# Mutating a nanobody against ribosome-binding factor A

A lysine on a helix of ribosome-binding factor A from Rickettsiales marked the site, flanked by an aspartate and a run of hydrophobic side chains. A nanobody was modeled against this surface. All structures and binding effects were computed, and none was tested experimentally.

Target: MTYQYKKPPTNRQLKVSELIKQEMAMIFAKGEIFLPELEKIPVTVTDVKISADLKISTIFINPLDDKIDKDLIKALNILAPEYRKKISNRINLKFSPQIRFQIDKFIDEKINIEKLFDKVNAN

Starting nanobody: QVQLQESGGGLVQAGGSLRLSCAASAALSDISVMGWYRQAPGKERAAAAAALRSGITLAADSVKGRFTISRDNAKNTVYLQMNSLKPEDTAVYYCAAILSDEDNYQYWGQGTQVTVSS

Co-folded model of the target and the binder:
Amino acid sequence: MTYQYKKPPTNRQLKVSELIKQEMAMIFAKGEIFLPELEKIPVTVTDVKISADLKISTIFINPLDDKIDKDLIKALNILAPEYRKKISNRINLKFSPQIRFQIDKFIDEKINIEKLFDKVNAN
Amino acid sequence: QVQLQESGGGLVQAGGSLRLSCAASAALSDISVMGWYRQAPGKERAAAAAALRSGITLAADSVKGRFTISRDNAKNTVYLQMNSLKPEDTAVYYCAAILSDEDNYQYWGQGTQVTVSS
């Protein structure tokens, strides 16, 4: 075979990514780590993908809220080791993957396409 | 390039307060994220708190509710107010910055020692 098919995620990859997704969503919903006691930003996790070697977990963030910008993503990545520790302790993983955060580019692109269609249809 | 200079460290009794300063050589509007890291003896350097240009602040669980970041744009200075200090907060504290046109590079200060006695 001259071209290798990209393998789908294994059952273990899917299970670990779902656990991480649930825990991160809970951490953000409770305002843990992230805000002064009285302020909260609605940080929504849209997806979690884990590498095939289970070493890196990418957490995708919904860009719909204006407070979700590049500066916030940089700051979340500065605190990623703290999120990793919290998740590892709560789900008792033997080896927890490293955590990184990214804007969900698929949702961002979908929003821009929908705005373009709205302009065309309004004319 | 940005240069960062921390000050305000020292010895304080448990339950006390201390304010650290980080003076930047660049306008704070050019700094995307300003963070405070700390390194306790025998431990790895870890993020304690961060502040965005927008005014949003983040803090690690271990310091949440006790440490507060504030800014003085006229002085190009960010402060870390540390209250209810514990012996576990004993560490060298570092200021770090990511410029708005960079993704991952952080500029570091030289560090300031904080010692909390019981």
């Amino acid at each position: 075979m001259t071209y290798q098919y990209k393998k789908p995620p294994t059952n273990r990859q899917l299970k670990v990514s779902e656990l991480i997704k649930q825990e991160m969503a809970m951490i953000f919903a409770k305002g843990e780590i992230f805000l002064p006691e009285l302020e909260k930003i609605p940080v929504t996790v849209t997806d979690v993908k884990i590498s095939a070697d289970l070493k890196i977990s990418t957490i995708f963030i919904n860009p719909l809220d204006d407070k979700i910008d590049k500066d916030l993503i940089k700051a979340l990545n500065i605190l990623a080791p703290e999120y990793r520790k919290k998740i590892s302790n709560r789900i008792n993983l033997k080896f927890s993957p490293q955590i990184r955060f990214q804007i969900d580019k698929f949702i961002d692109e979908k929003i821009n396409i929908e705005k373009l269609f709205d302009k065309v249809n309004a004319n | 390039q940005v240069q960062l200079q921390e000050s305000g460290g020292g010895l304080v009794q448990a339950g006390g307060s201390l304010r650290l300063s980080c003076a930047a050589s660049a306008a704070l509007s050019d700094i995307s994220v300003m963070g405070w890291y700390r390194q306790a003896p025998g431990k790895e350097r870890a993020a304690a708190a961060a502040a965005l240009r927008s005014g949003i602040t983040l803090a690690a669980d271990s310091v949440k509710g006790r440490f507060t970041i504030s800014r003085d744009n006229a002085k190009n200075t960010v402060y870390l107010q540390m209250n209810s200090l514990k012996p576990e907060d004993t560490a060298v504290y570092y200021c770090a910055a990511i410029l708005s046109d960079e993704d991952n590079y952080q500029y570091w200060g030289q560090g300031t020692q904080v010692t909390v006695s019981s």

Residues were numbered sequentially along each chain, without an antibody scheme. The target lysine, Lys74, initially met the binder's CDR1 and CDR3 loops, while CDR2 reached the nearby Asp71, Ala75 and Leu79. Each candidate was compared with the template, the best design up to that point.

## S100I/D103E

Binding affinity following S100I/D103E was predicted to be far lower. Both CDR3 residues had only grazed target Lys74. The candidate could not be placed reliably, and the old contacts did not explain the loss.

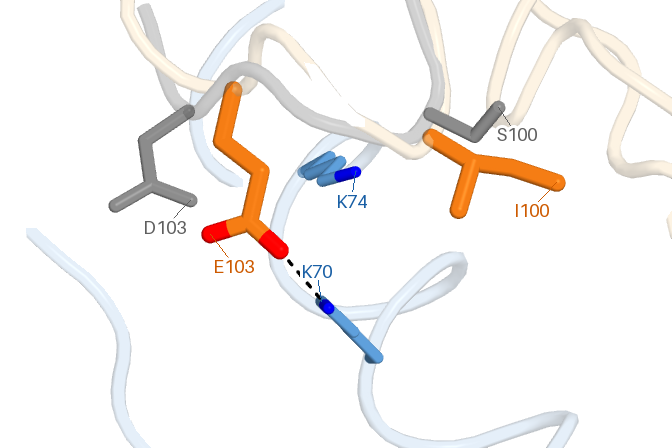
S100I/D103E near target Lys70 and Lys74, with old side chains gray, new ones orange and target residues blue. Each close-up shows one of several predicted models, with close polar atoms joined by dashes; the text goes by what most predictions agree on, which may be fewer bonds.

## L58T/L99N

The L58T/L99N variant was modeled as a much weaker binder, with no dependable orientation. CDR2 Leu58 had nestled against target Phe34, Ala75, Leu76 and Leu79, a hydrophobic patch that probably suited the smaller, polar threonine poorly. CDR3 Leu99 had bonded to target Lys74 through its backbone.

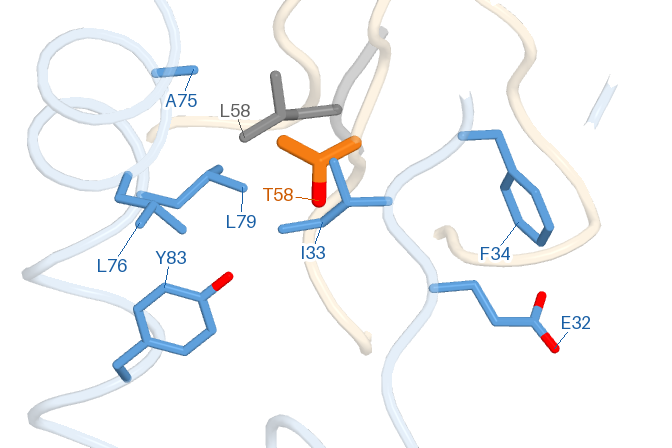
L58T beside target Phe34, Ala75, Leu76 and Leu79.

## L52H/S100Q

L52H/S100Q left the predicted hold on the target far looser, and the binding geometry uncertain. CDR2 Leu52 had rested on target Asp71 and Leu72, where a polar ring may have fitted badly. The CDR3 mutation's share was unknown.

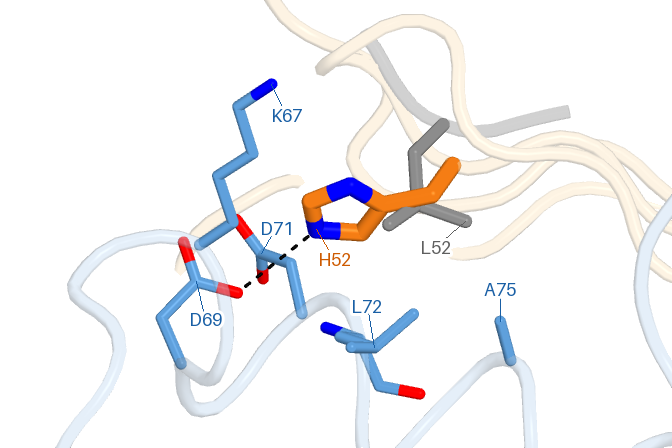
L52H near target Asp71, Leu72 and Ala75.

## T57V/L58G

T57V/L58G pushed computed binding sharply downward, yielding no trustworthy complex. In CDR2, Thr57 had only skimmed the target's Phe34–Pro36 loop. Glycine removed the Leu58 side chain from the hydrophobic patch, making it the likelier cause.

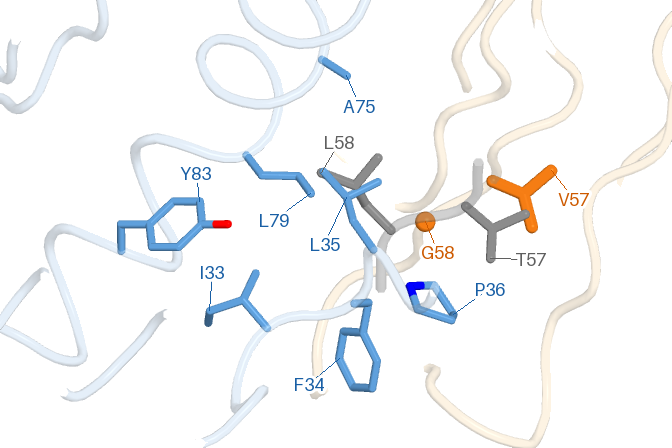
T57V/L58G near target Phe34, Leu35, Pro36, Ala75 and Leu79.

## V33F/A59I

Grafting V33F/A59I onto the template greatly loosened its predicted grip and left its position unresolved. CDR1 Val33 had fitted among target Asp71, Lys74, Ala75 and Ile78, where phenylalanine may have been too bulky. The backbone hydrogen bond between CDR2 Ala59 and target Ile33 could also have suffered.

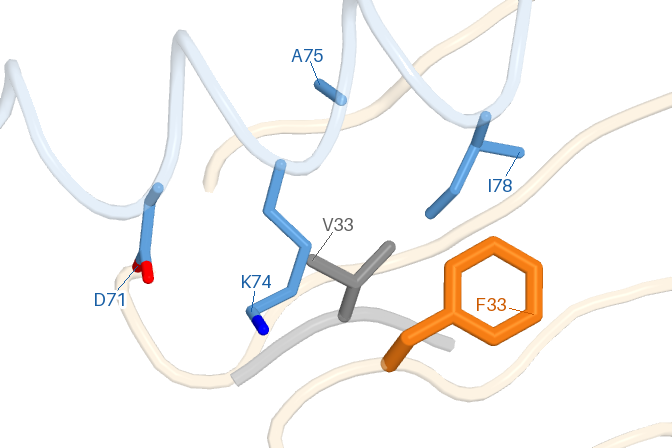
V33F among target Asp71, Lys74, Ala75 and Ile78.

## L99G/S100N

In the L99G/S100N variant, modeled recognition was essentially intact, and the template was retained. Gly99 preserved the backbone hydrogen bond to target Lys74, suggesting that the leucine side chain was dispensable. The Asn100 backbone bonded to target Lys70 and Lys74, while CDR2 gained some contacts and lost others.

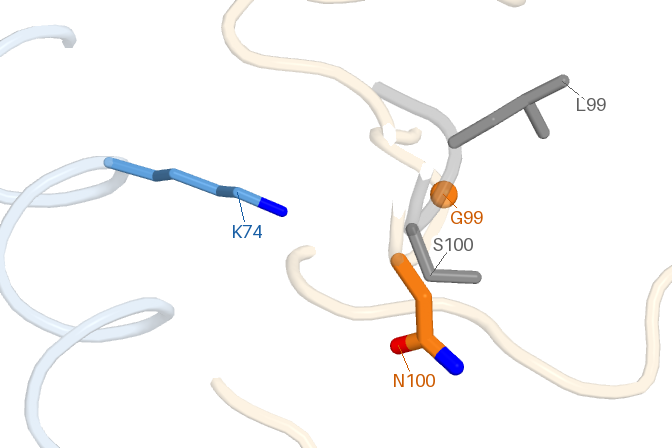
L99G/S100N beside target Lys74.

## L99K/S100A

Predicted affinity following L99K/S100A was about unchanged, so neither mutation was kept. Lys99 maintained the backbone bond to target Lys74, and Ala100 added another. Such bonds require no particular side chain, which may explain the tolerance of even a positive charge.

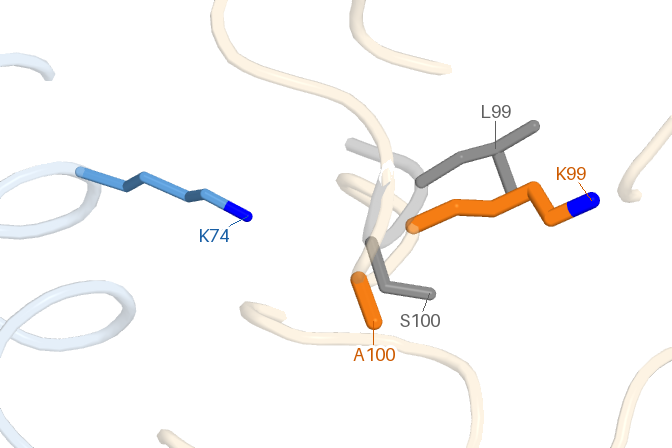
L99K/S100A beside target Lys74.

## I56G/Q106E

The I56G/Q106E variant was predicted to be the stronger binder and became the template. CDR2 Ile56 had leaned on target Ile41, whereas Gly56 lay lightly along the Phe34–Glu37 loop. Binder Thr57 gained a backbone hydrogen bond with target Phe34, and framework Ala47 reached target Leu79, although binder Leu58, Ala59 and Lys64 lost contacts.

Glycine may have let CDR2 settle against the target loop. CDR3 position 106 only brushed target Ile78 before and after, but neither mutation was tested alone.

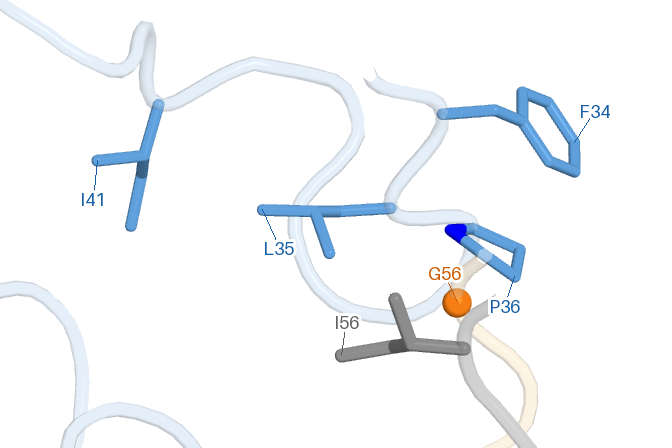
I56G near target Phe34, Leu35, Pro36 and Ile41.

## A50G/S100T

A50G/S100T left the computed hold much looser, without a reliable placement. CDR2 Ala50 and CDR3 Ser100 had made only marginal contact with target Ala75 and Lys74, respectively, which offered no clear explanation.

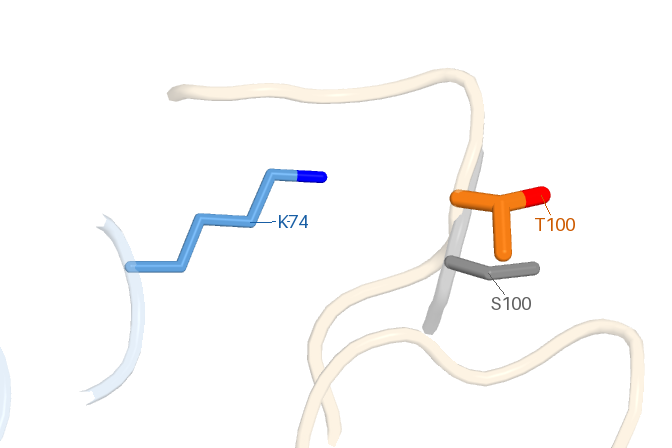
S100T beside target Lys74.

## V33G/E102T

V33G/E102T drove predicted binding steeply downward, and no convincing complex emerged. Glycine removed the valine that had covered target Ala75 and Ile78, plausibly leaving a gap. CDR3 Glu102 had been only in slight contact with target Lys74.

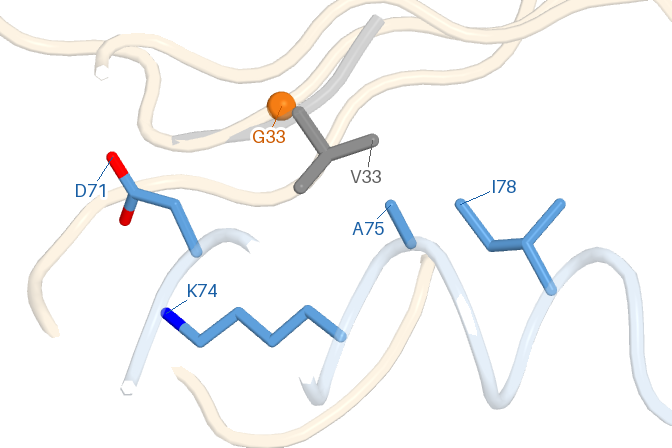
V33G, laid onto the earlier design's pose, near target Asp71, Lys74, Ala75 and Ile78.

## D103L/E106D

Adding D103L/E106D greatly weakened the modeled grip and left the orientation in doubt. In this template, CDR3 Asp103 formed a salt bridge with target Lys74, which leucine could not supply. That seemed more consequential than shortening the peripheral Glu106.

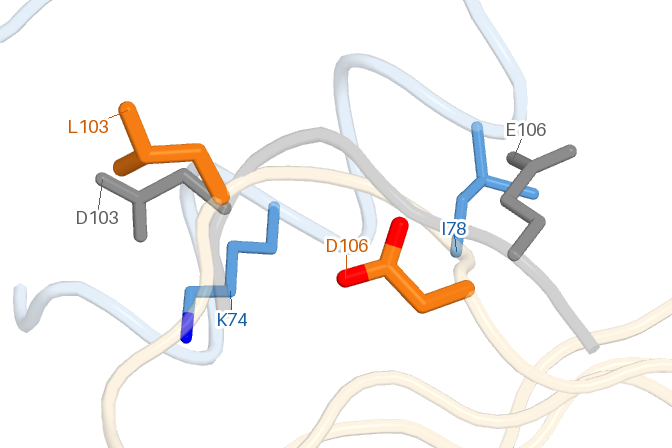
D103L/E106D near target Lys74 and Ile78.

## S29F/G56I

In the S29F/G56I variant, predicted recognition was far poorer, with no settled binding mode. CDR1 Ser29 had lacked a stable target contact. Restoring Ile56 may have disturbed the fit against the target loop, but the starting design had accommodated it, so Phe29 could also have been responsible.

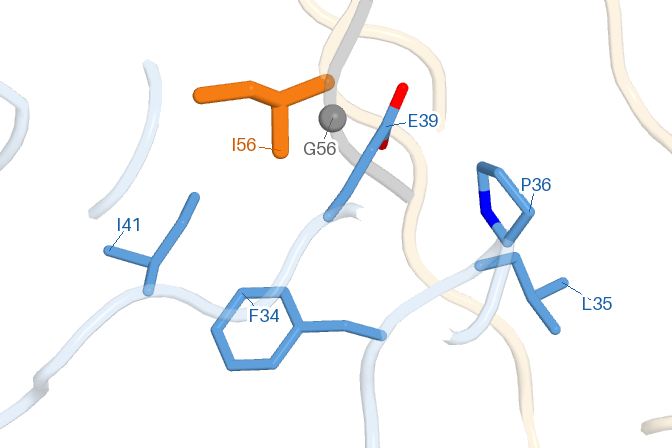
G56I near target Phe34, Leu35, Pro36 and Ile41.

## G56N/L58I

Computed affinity following G56N/L58I was far lower, and the complex was poorly defined. Binder Leu58 had contacted target Ile33, Leu72, Ala75, Leu76 and Leu79. Isoleucine kept the hydrophobicity but branched nearer the backbone, possibly spoiling that fit. Alternatively, Asn56 may have crowded the target loop.

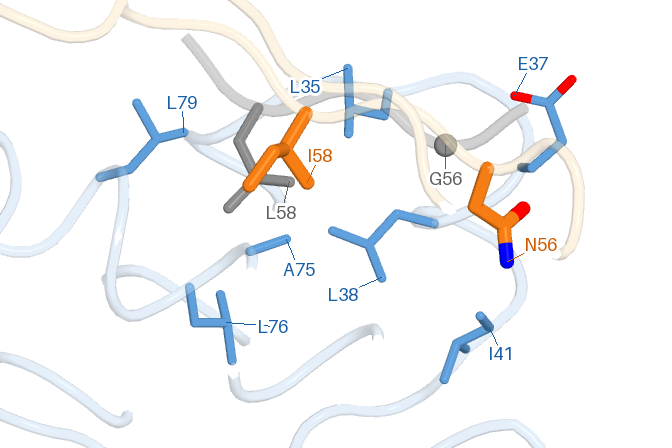
G56N/L58I near target Leu35, Glu37, Ala75, Leu76 and Leu79.

## L52I/A59K

The L52I/A59K variant was modeled as the stronger binder and was carried forward. In CDR2, Ile52 stayed against target Asp71 but gave up Leu72. Lys59 formed a backbone hydrogen bond with target Glu32, which Ala59 had only grazed, and binder Val33 lost contact with Asp71. Lysine might complement the acidic Glu32, although no salt bridge appeared.

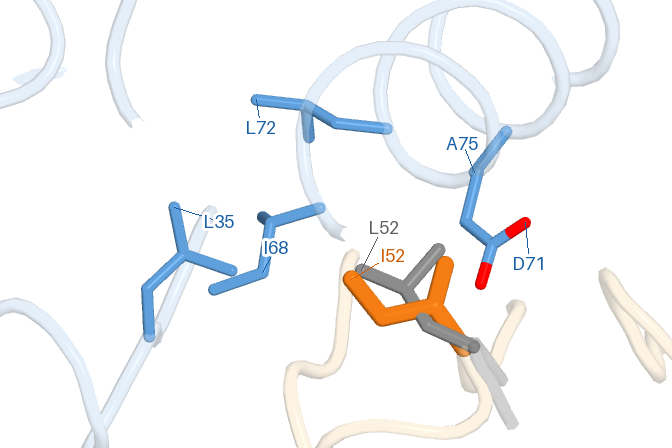
L52I near target Ile68, Asp71, Leu72 and Ala75.

## S32T/D103S

S32T/D103S left the expected hold far looser and the placement unreliable. CDR1 Ser32 had hydrogen-bonded to target Asp71 and touched Lys74, where an added methyl group may have intruded. Ser103 lacked the charge for the Lys74 salt bridge, another plausible cost.

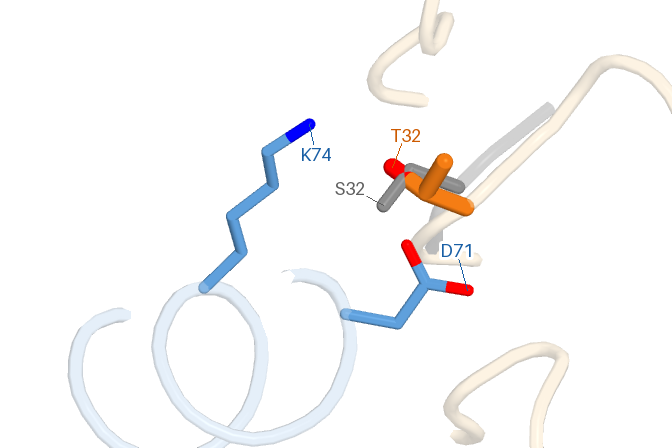
S32T, laid onto the earlier design's pose, beside target Asp71 and Lys74.

## S54L/G55V

S54L/G55V pushed modeled binding far downward, leaving no credible arrangement. Ser54 had rested against target Ile68, and Gly55 had skirted target Phe34, Pro36 and Glu37. Larger side chains may have crowded this part of CDR2 or altered its bend.

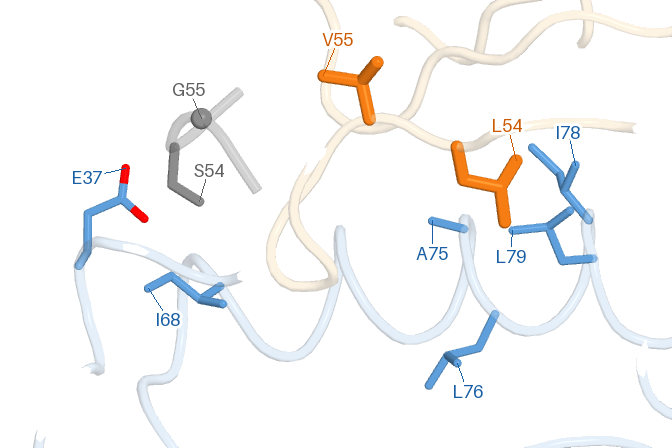
S54L/G55V, laid onto the earlier design's pose, with target Glu37, Ile68, Ala75 and Leu79.

## K59A/S100V

Grafting K59A/S100V onto the template left its predicted grip about unchanged, and the candidate was not adopted. Ala59 lost the backbone bond to target Glu32, while Val100, like serine, only brushed target Lys74. Ile52 was therefore the likelier source of the earlier gain, unless Val100 compensated for losing Lys59.

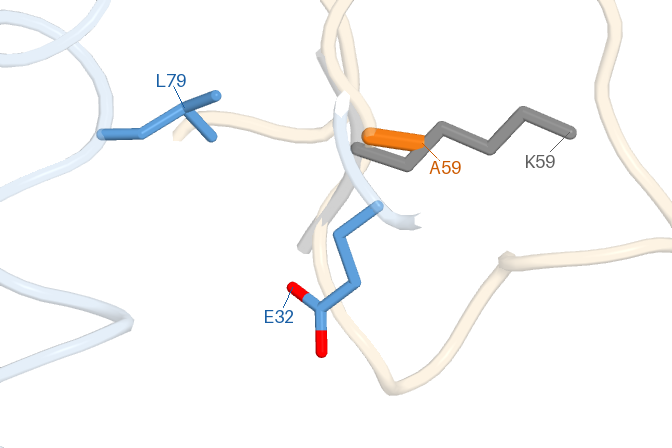
K59A near target Glu32 and Leu79.

## What the predictions favored

The best design carried L52I/I56G/A59K/Q106E. It was predicted to bind far better than the starting nanobody, although its interface was modeled with only moderate confidence.

Final nanobody: QVQLQESGGGLVQAGGSLRLSCAASAALSDISVMGWYRQAPGKERAAAAAAIRSGGTLKADSVKGRFTISRDNAKNTVYLQMNSLKPEDTAVYYCAAILSDEDNYEYWGQGTQVTVSS

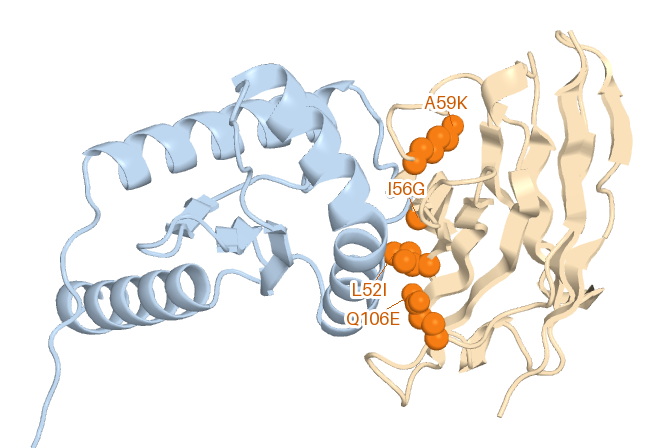
The final complex, with the target pale blue, the binder pale orange and side chains differing from the start as orange spheres.

The predictions favored closely fitted aliphatic side chains against the target's helical face: binder Leu58 on Leu72, Ala75, Leu76 and Leu79, Val33 on Ala75 and Ile78, and Ile52 beside Asp71. Around these, binder Ser32 and Arg53 paired with target Asp71, Asp103 with target Lys74, and Asp61 with target Lys86. Small residues at binder positions 54–56 accompanied backbone pairing between Thr57 and target Phe34. Binder positions 99 and 100 accepted several side chains.

Because mutations came in pairs, individual effects remained inferences. With that caveat, the models argued against replacing binder Leu58, markedly resizing Val33, substituting Asp103 or adding bulk at positions 54–56.